User: How does a binder grip a site made largely of loops, where exposed backbone and small nonpolar patches lie among arginines? My target is a luciferase-like domain-containing protein, and my starting design is a 65-residue minibinder.

Target: MRAAVSIGLAGTTDHDLLRALAPRLERLGFDGVWLNDVPGGDSLAGLRAVAEVTDRLRLATGVIPLDRQPAASLDLGGLPVERTTVGIGSGGSRHPLGVVADGIAELRGRTDAAIAVGALGPRMRRLAARQADAVVLNWLTPAAAEQAMAELRRDAGDRADRVRGVLYVRTIADAAARAALRREADRYGSFPSYAANFARLGVQPMDATIDRGERLAAYDVVDEVVLRAITADGTLDELERFADEAARWRTSLA

Starting design: MKLTDKDLKELYYLMFDPAYEGGNDYEKHKKPIKLYEEAKKEFGLKDLVQKVEDFGNKHEDEDFE

Co-folded model of the target and the binder:
């Protein structure tokens, strides 16, 4: 594959588990790890735990909701700037474009780390293409992702800085996790924005997942694929098997 | 039912330029969610998506915020 392949984990993942898993991700040759930021978790603290035990693995949040955690309040200490991407999104803001634009400007004044923006709609995608270092896309089929990348390139224009297209894909490596994947797909399909997205595309949420390794190659239309790991119980053993299997998928395509 | 420009702006932010997961914050978005559910029932989701997308495209240069 030409696309980078990274692993996505919940921001609530136990830090000792992250420390145990991350060296394996690095040895297996994954580009990076992305932690989503949800209530009850601290994605930046999780990335610091990963940073302690890795040398090259890239570190990213995907994404911090700025309405809960303003850009000025983020604790960026202890993160290696050259490997770090601060992924942000508008959260539940009633002024999503303004909040994100202000957040980008704030972070540019605070760090040289890359900035990624979570974007589902065309206005947010255009803002991210013009002002951020990466656009984080979610719940797209391979065909929709290819179209989104073409739009990203047009929106970015002649910018001096390159903008990367990053796609999160819910992924299982074990049939035992299929029920969990279905629940995740059903949950996202119930949100108005994702329901609207799937209706516009004429597809179902499960069409935008990797439930078999053969589906990975079709996503080689973005700059980076984040394999968001779905396991039955979230154990270290399950995540290690997930990583080993995903690495085999990537090697088969090489 | 008839969707006003104000209604379409609210639906646009809920459906096309949402927070990454924040469109389901009931306390902040209670009224837009109710409008969405009523409009979905009236027009069907596919037709509603088209109406809101057409509105967003027609007003591409406007700051809705």
């Amino acid at each position: 594959m030409r696309a980078a392949v990274s692993i996505g984990l919940a921001g609530t993942t136990d830090h000792d588990l992250l420390r145990a898993l991350a060296p394996r991700l690095e040895r297996l040759g994954f580009d990076g790890v992305w932690l989503n930021d949800v209530p009850g978790g601290d994605s930046l603290a999780g990335l610091r735990a990963v940073a302690e035990v890795t040398d090259r693995l890239r570190l990213a949040t995907g994404v911090i909701p700025l309405d809960r955690q303003p850009a000025a309040s983020l604790d960026l200490g202890g993160l290696p700037v050259e490997r770090t991407t601060v992924g942000i999104g508008s959260g539940g803001s009633r002024h999503p474009l303004g909040v994100v634009a202000d957040g980008i400007a704030e972070l540019r004044g605070r760090t040289d780390a890359a900035i990624a923006v979570g974007a589902l709609g065309p206005r947010m995608r255009r803002l991210a293409a013009r002002q951020a270092d990466a656009v984080v896309l979610n719940w797209l089929t391979p065909a929709a992702a290819e179209q989104a990348m073409a739009e990203l390139r047009r929106d970015a224009g002649d910018r001096a800085d390159r903008v990367r297209g990053v796609l999160y894909v819910r992924t299982i490596a074990d049939a035992a996790a299929r029920a969990a994947l279905r629940r995740e797909a059903d949950r996202y399909g119930s949100f108005p924005s994702y329901a609207a997205n799937f209706a516009r595309l004429g597809v179902q949420p499960m069409d935008a997942t990797i439930d078999r390794g053969e589906r990975l190659a079709a996503y080689d239309v973005v700059d980076e694929v984040v394999l968001r790991a779905i396991t039955a119980d979230g154990t270290l053993d399950e995540l290690e098997r997930f990583a080993d299997e995903a690495a085999r998928w990537r090697t088969s395509l090489a | 039912m008839k969707l006003t420009d104000k209604d379409l702006k609210e639906l646009y932010y809920l459906m096309f330029d949402p927070a990454y997961e924040g469109g389901n914050d009931y306390e902040k978005h209670k009224k837009p969610i109710k409008l969405y559910e009523e409009a979905k029932k009236e027009f069907g989701l596919k037709d509603l998506v088209q109406k809101v997308e057409d509105f967003g495209n027609k007003h591409e240069d406007e700051d809705f915020e």

Reply: It has to cover nonpolar surface while finding partners for the polar groups it takes away from water. All structures and binding outcomes here come from computation, not experiment. Each candidate is made from the best design so far, the template, and compared with it.

User: What does A19T do?

Reply: It ranks about level, so the template stays. The binder's loop residue Ala19 only grazes target residues Ser90 to Gly92. Threonine hydrogen-bonds to Ser90 and rests against the target's Gly89, Gly118 and Met124, while binder Glu60 loses a backbone hydrogen bond to target Arg123. The added contacts bring no net gain.

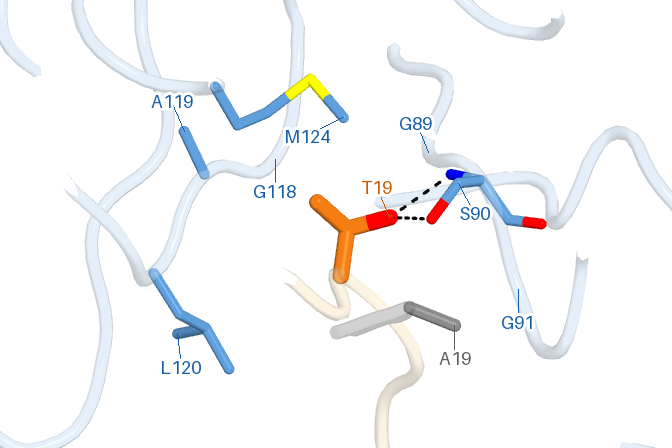
A19T near Ser90, Gly118 and Met124, with the old side chain gray, the new one orange and target residues blue. These views use one predicted model apiece and draw its polar contacts as dashes; only those that persist from model to model count as bonds in the text.

User: And P18I, next door?

Reply: This candidate is a far better predicted binder and becomes the template. Pro18 lies against target Ser193, whereas Ile18 meets target Pro96 and hydrogen-bonds to Ser193 through its backbone. Binder Asp17 also reaches Pro96, though binder Gly56 and Glu60 lose backbone bonds to target Arg123. Replacing proline may free the loop to settle a branched side chain against Pro96.

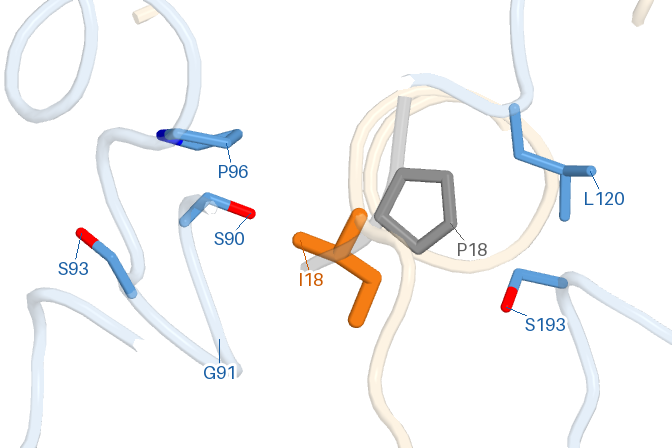
P18I with target Ser90, Pro96 and Ser193.

User: How does Y13I fare?

Reply: It ranks higher and is carried forward. Tyr13, in the binder's first helix, hydrogen-bonds to the target backbone at Gly92 and Ser93 and lies along Ser93, Arg94 and Pro96. Isoleucine keeps only the Pro96 contact. Target Arg94 loses its salt bridge with binder Glu10 but gains contact with binder Lys28. A compact nonpolar side chain may fit beside this loop more easily.

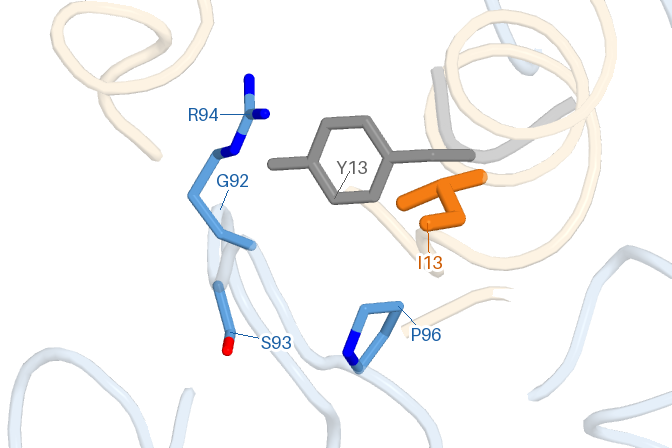
Y13I beside target Gly92, Ser93, Arg94 and Pro96.

User: What about K28N?

Reply: Predicted binding is essentially unchanged, and the template keeps lysine. Asparagine in this binder loop gives up the salt bridge to target Asp67 but preserves the packing and backbone hydrogen bond with target Arg94. Binder Glu10 regains its bridge to Arg94, which may compensate.

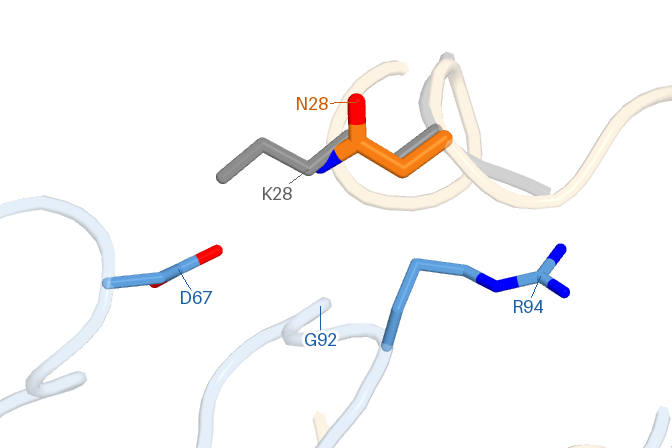
K28N with target Asp67, Gly92 and Arg94.

User: What happens with P32V and Y36F together?

Reply: The pair ranks about the same and is not kept. Both sit in the binder's third helix. Pro32 brushes target Arg94, and valine finds no lasting contact. Phenylalanine covers target Pro192 as Tyr36 does, so little changes, although binder Tyr26 gains a hydrogen bond to target Ser193.

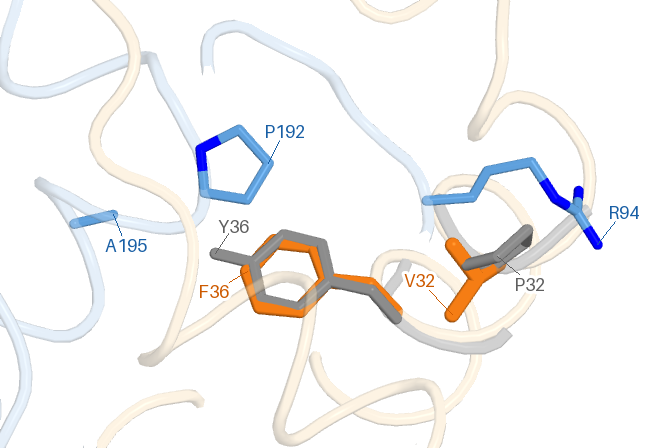
P32V and Y36F with target Arg94, Pro192 and Ala195.

User: What does I18T do?

Reply: It ranks alongside the template, which retains isoleucine. Threonine still touches target Pro96 and trades the Ser193 bond for hydrogen bonding to the target backbone at Gly91 and Ser93. Binder Tyr20 loses its backbone bond to target Tyr194. Threonine and isoleucine both branch at the beta carbon, so that shape, or simply the absence of proline, may matter more than hydrophobicity.

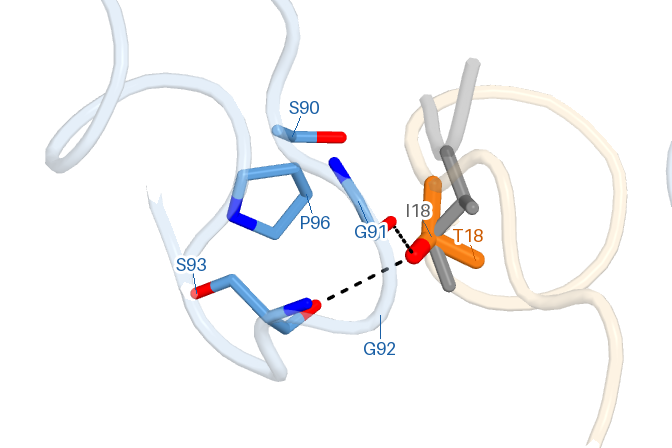
I18T near target Gly91, Ser93 and Pro96.

User: And E21D?

Reply: The ranking hardly moves, so glutamate stays. From the binder loop, Glu21 forms a salt bridge with target Arg170 and a hydrogen bond with target Tyr188. The shorter aspartate only skims the target's Asp37 and Tyr188. Those polar links seem to add little, perhaps because they barely repay the cost of shedding water.

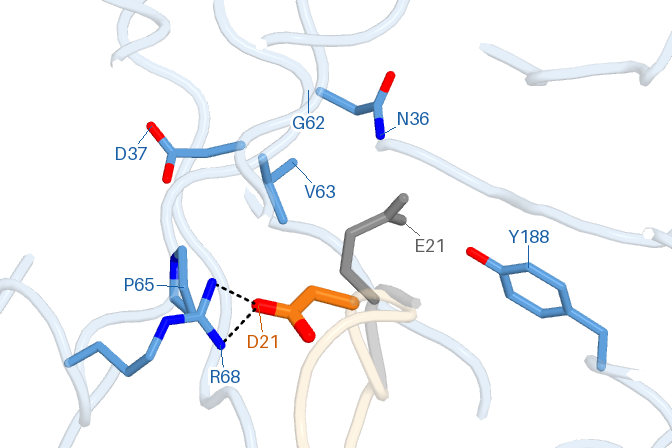
E21D with target Asp37, Val63 and Tyr188.

User: How about A19F with Y20P?

Reply: Together they are predicted to stabilize the complex, and this candidate becomes the template. Where Ala19 makes only glancing contact, Phe19 nestles against the target's Val63, Gly118, Ala119, Leu120 and Asn138, with a backbone hydrogen bond to Ser90. Pro20 keeps tyrosine's packing and backbone bond with target Tyr194 and exchanges Phe191 for Ser193. Target Ser193 now bonds to the binder backbone at Leu14 instead of Ile18. The phenyl ring plausibly fills a hollow while proline stiffens the loop, but neither mutation can be credited alone.

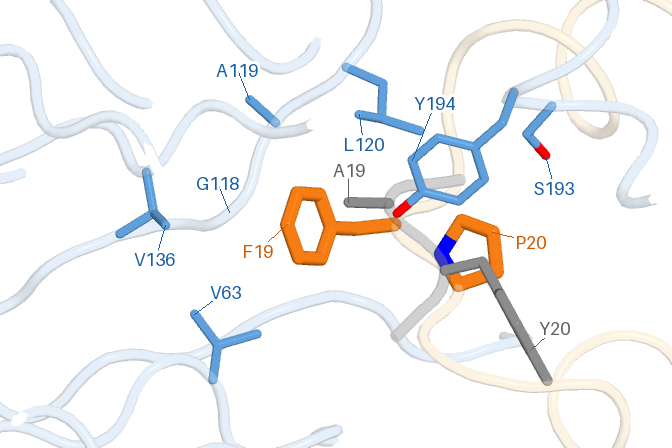
A19F and Y20P among target Val63, Gly118, Leu120, Ser193 and Tyr194.

User: What comes of P20N with E65Y?

Reply: This is a poorer predicted binder and is set aside. Asn20 holds the backbone bond to target Tyr194 but loses proline's packing there and on Ser193. At the binder's C-terminus, Glu65 lies along target His95, Pro96 and Leu97 and hydrogen-bonds to the backbone of Leu97 and Gly98; tyrosine merely rests on His95. Either loss could be responsible, and new salt bridges from binder Asp17 and Glu21 do not make up the difference.

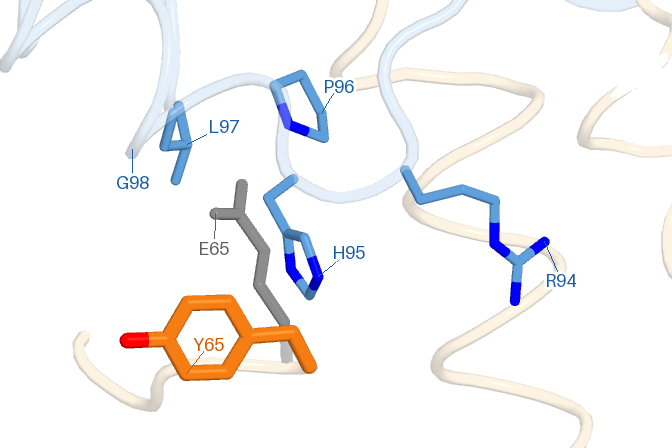
E65Y beside target His95, Pro96, Leu97 and Gly98.

User: What does D17L change?

Reply: It leaves predicted binding about where it is, and aspartate remains. At the end of the binder's first helix, leucine keeps Asp17's contacts with target Pro96 and Arg123 and adds Leu97, while binder His29 loses a hydrogen bond to the backbone of target Ser93. A negative charge appears unnecessary here.

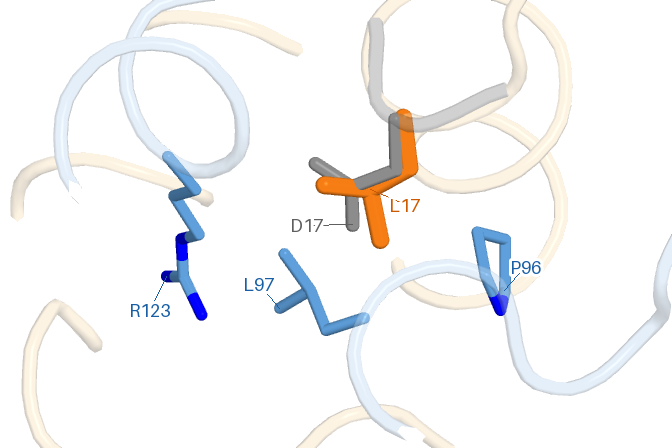
D17L with target Pro96, Leu97 and Arg123.

User: And Y36F on its own?

Reply: It ranks level with the template and is not adopted. Either ring sits against target Pro192, and no other contact shifts, suggesting that the tyrosine hydroxyl is dispensable.

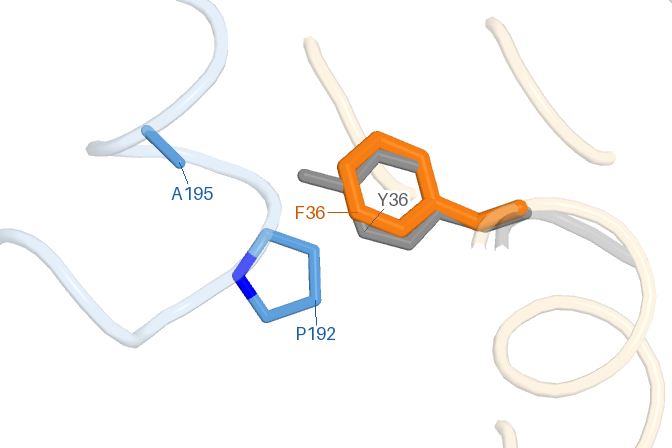
Y36F near target Pro192 and Ala195.

User: How does K28Y compare?

Reply: It is neither a better nor a poorer predicted binder, so the template stands. Tyrosine leans on target Arg94 as lysine does, but without the backbone hydrogen bond. With lysine, asparagine and tyrosine all tolerated, this position seems undemanding.

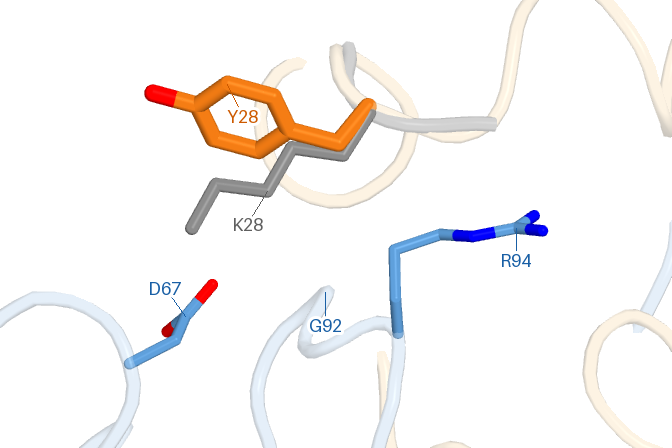
K28Y with target Asp67, Gly92 and Arg94.

User: What about E21Y?

Reply: It ranks much the same and is not kept. In this template, Glu21 touches target Val63 and bonds through its backbone to target Tyr188. Tyrosine drops the Val63 contact and extends the backbone bonding to target Arg187. As with E21D, glutamate's side chain looks replaceable.

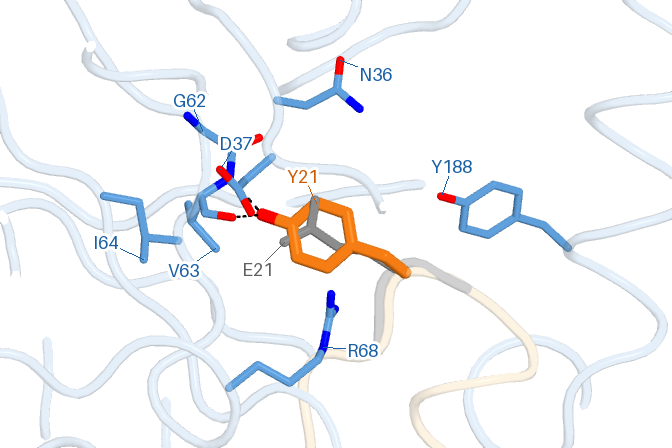
E21Y near target Asp37, Val63 and Tyr188.

User: And Y36T?

Reply: It ranks far lower, so tyrosine stays. Tyr36 covers target Pro192, but the threonine candidate cannot be placed reliably on the target, leaving its contacts unknown. Since phenylalanine is tolerated, a reasonable inference is that this position needs a ring's bulk and reach.

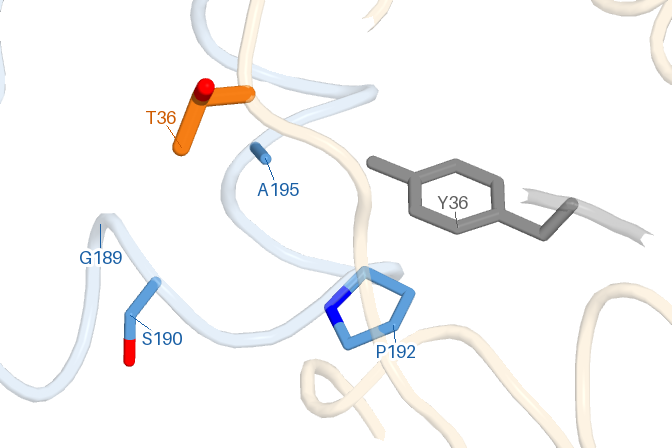
Y36T laid onto the template's pose, with target Gly189, Ser190, Pro192 and Ala195.

User: What do L14Q and E53Y do together?

Reply: They are predicted to destabilize the complex and are not carried forward. In the binder's first helix, Gln14 still touches target Pro192 but loses Leu14's backbone bond to Ser193. In the fourth helix, Tyr53 lies against target Pro122 and Arg200, where glutamate scarcely reaches Arg200. Binder Pro20 and Tyr26 also lose interactions with Ser193. Disruption around that serine may outweigh the new packing, though the two mutations' effects cannot be separated.

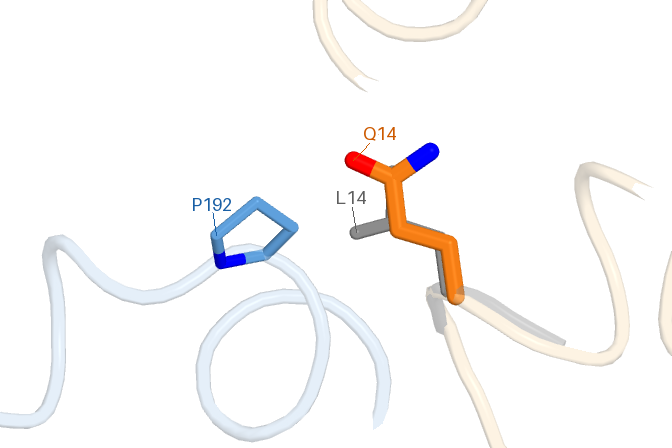
L14Q beside target Pro192.

User: Which design is best overall, and what does this target want from a binder?

Reply: The best carries Y13I, P18I, A19F and Y20P. It is a far better predicted binder than the start, and its interface is modelled with confidence.

Final design: MKLTDKDLKELYILMFDIFPEGGNDYEKHKKPIKLYEEAKKEFGLKDLVQKVEDFGNKHEDEDFE

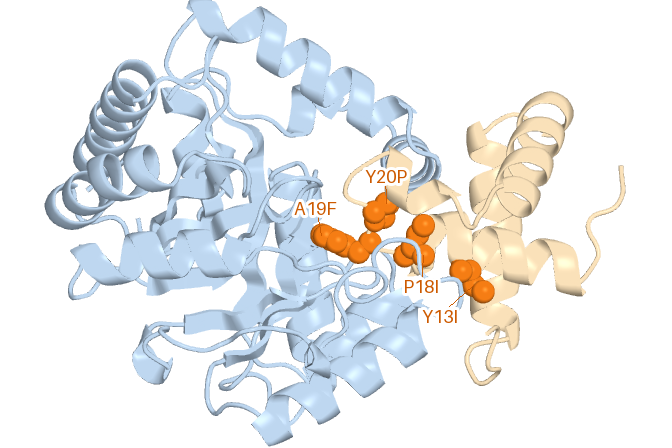
The whole final complex, with the target pale blue, the binder pale orange and side chains that differ from the start as orange spheres.

The predictions favor compact, branched side chains against target Pro96: isoleucine at binder position 13, and isoleucine or threonine at 18. They favor binder Phe19 and Pro20 as a pair, with the phenyl ring near target Val63 and Leu120 and the proline against target Ser193 and Tyr194. Binder position 36 does best with an aromatic ring over target Pro192.

They also favor keeping binder Leu14 by target Pro192 and Ser193, and binder Glu65 against the backbone of target Leu97 and Gly98, although that evidence comes from paired mutations. The choices to avoid in the binder are proline at 18, tyrosine at 13, threonine at 36, and the combinations P20N with E65Y and L14Q with E53Y. Binder positions 17, 21 and 28 can each lose their charge with little predicted effect, suggesting that close fit matters more at this site than individual salt bridges.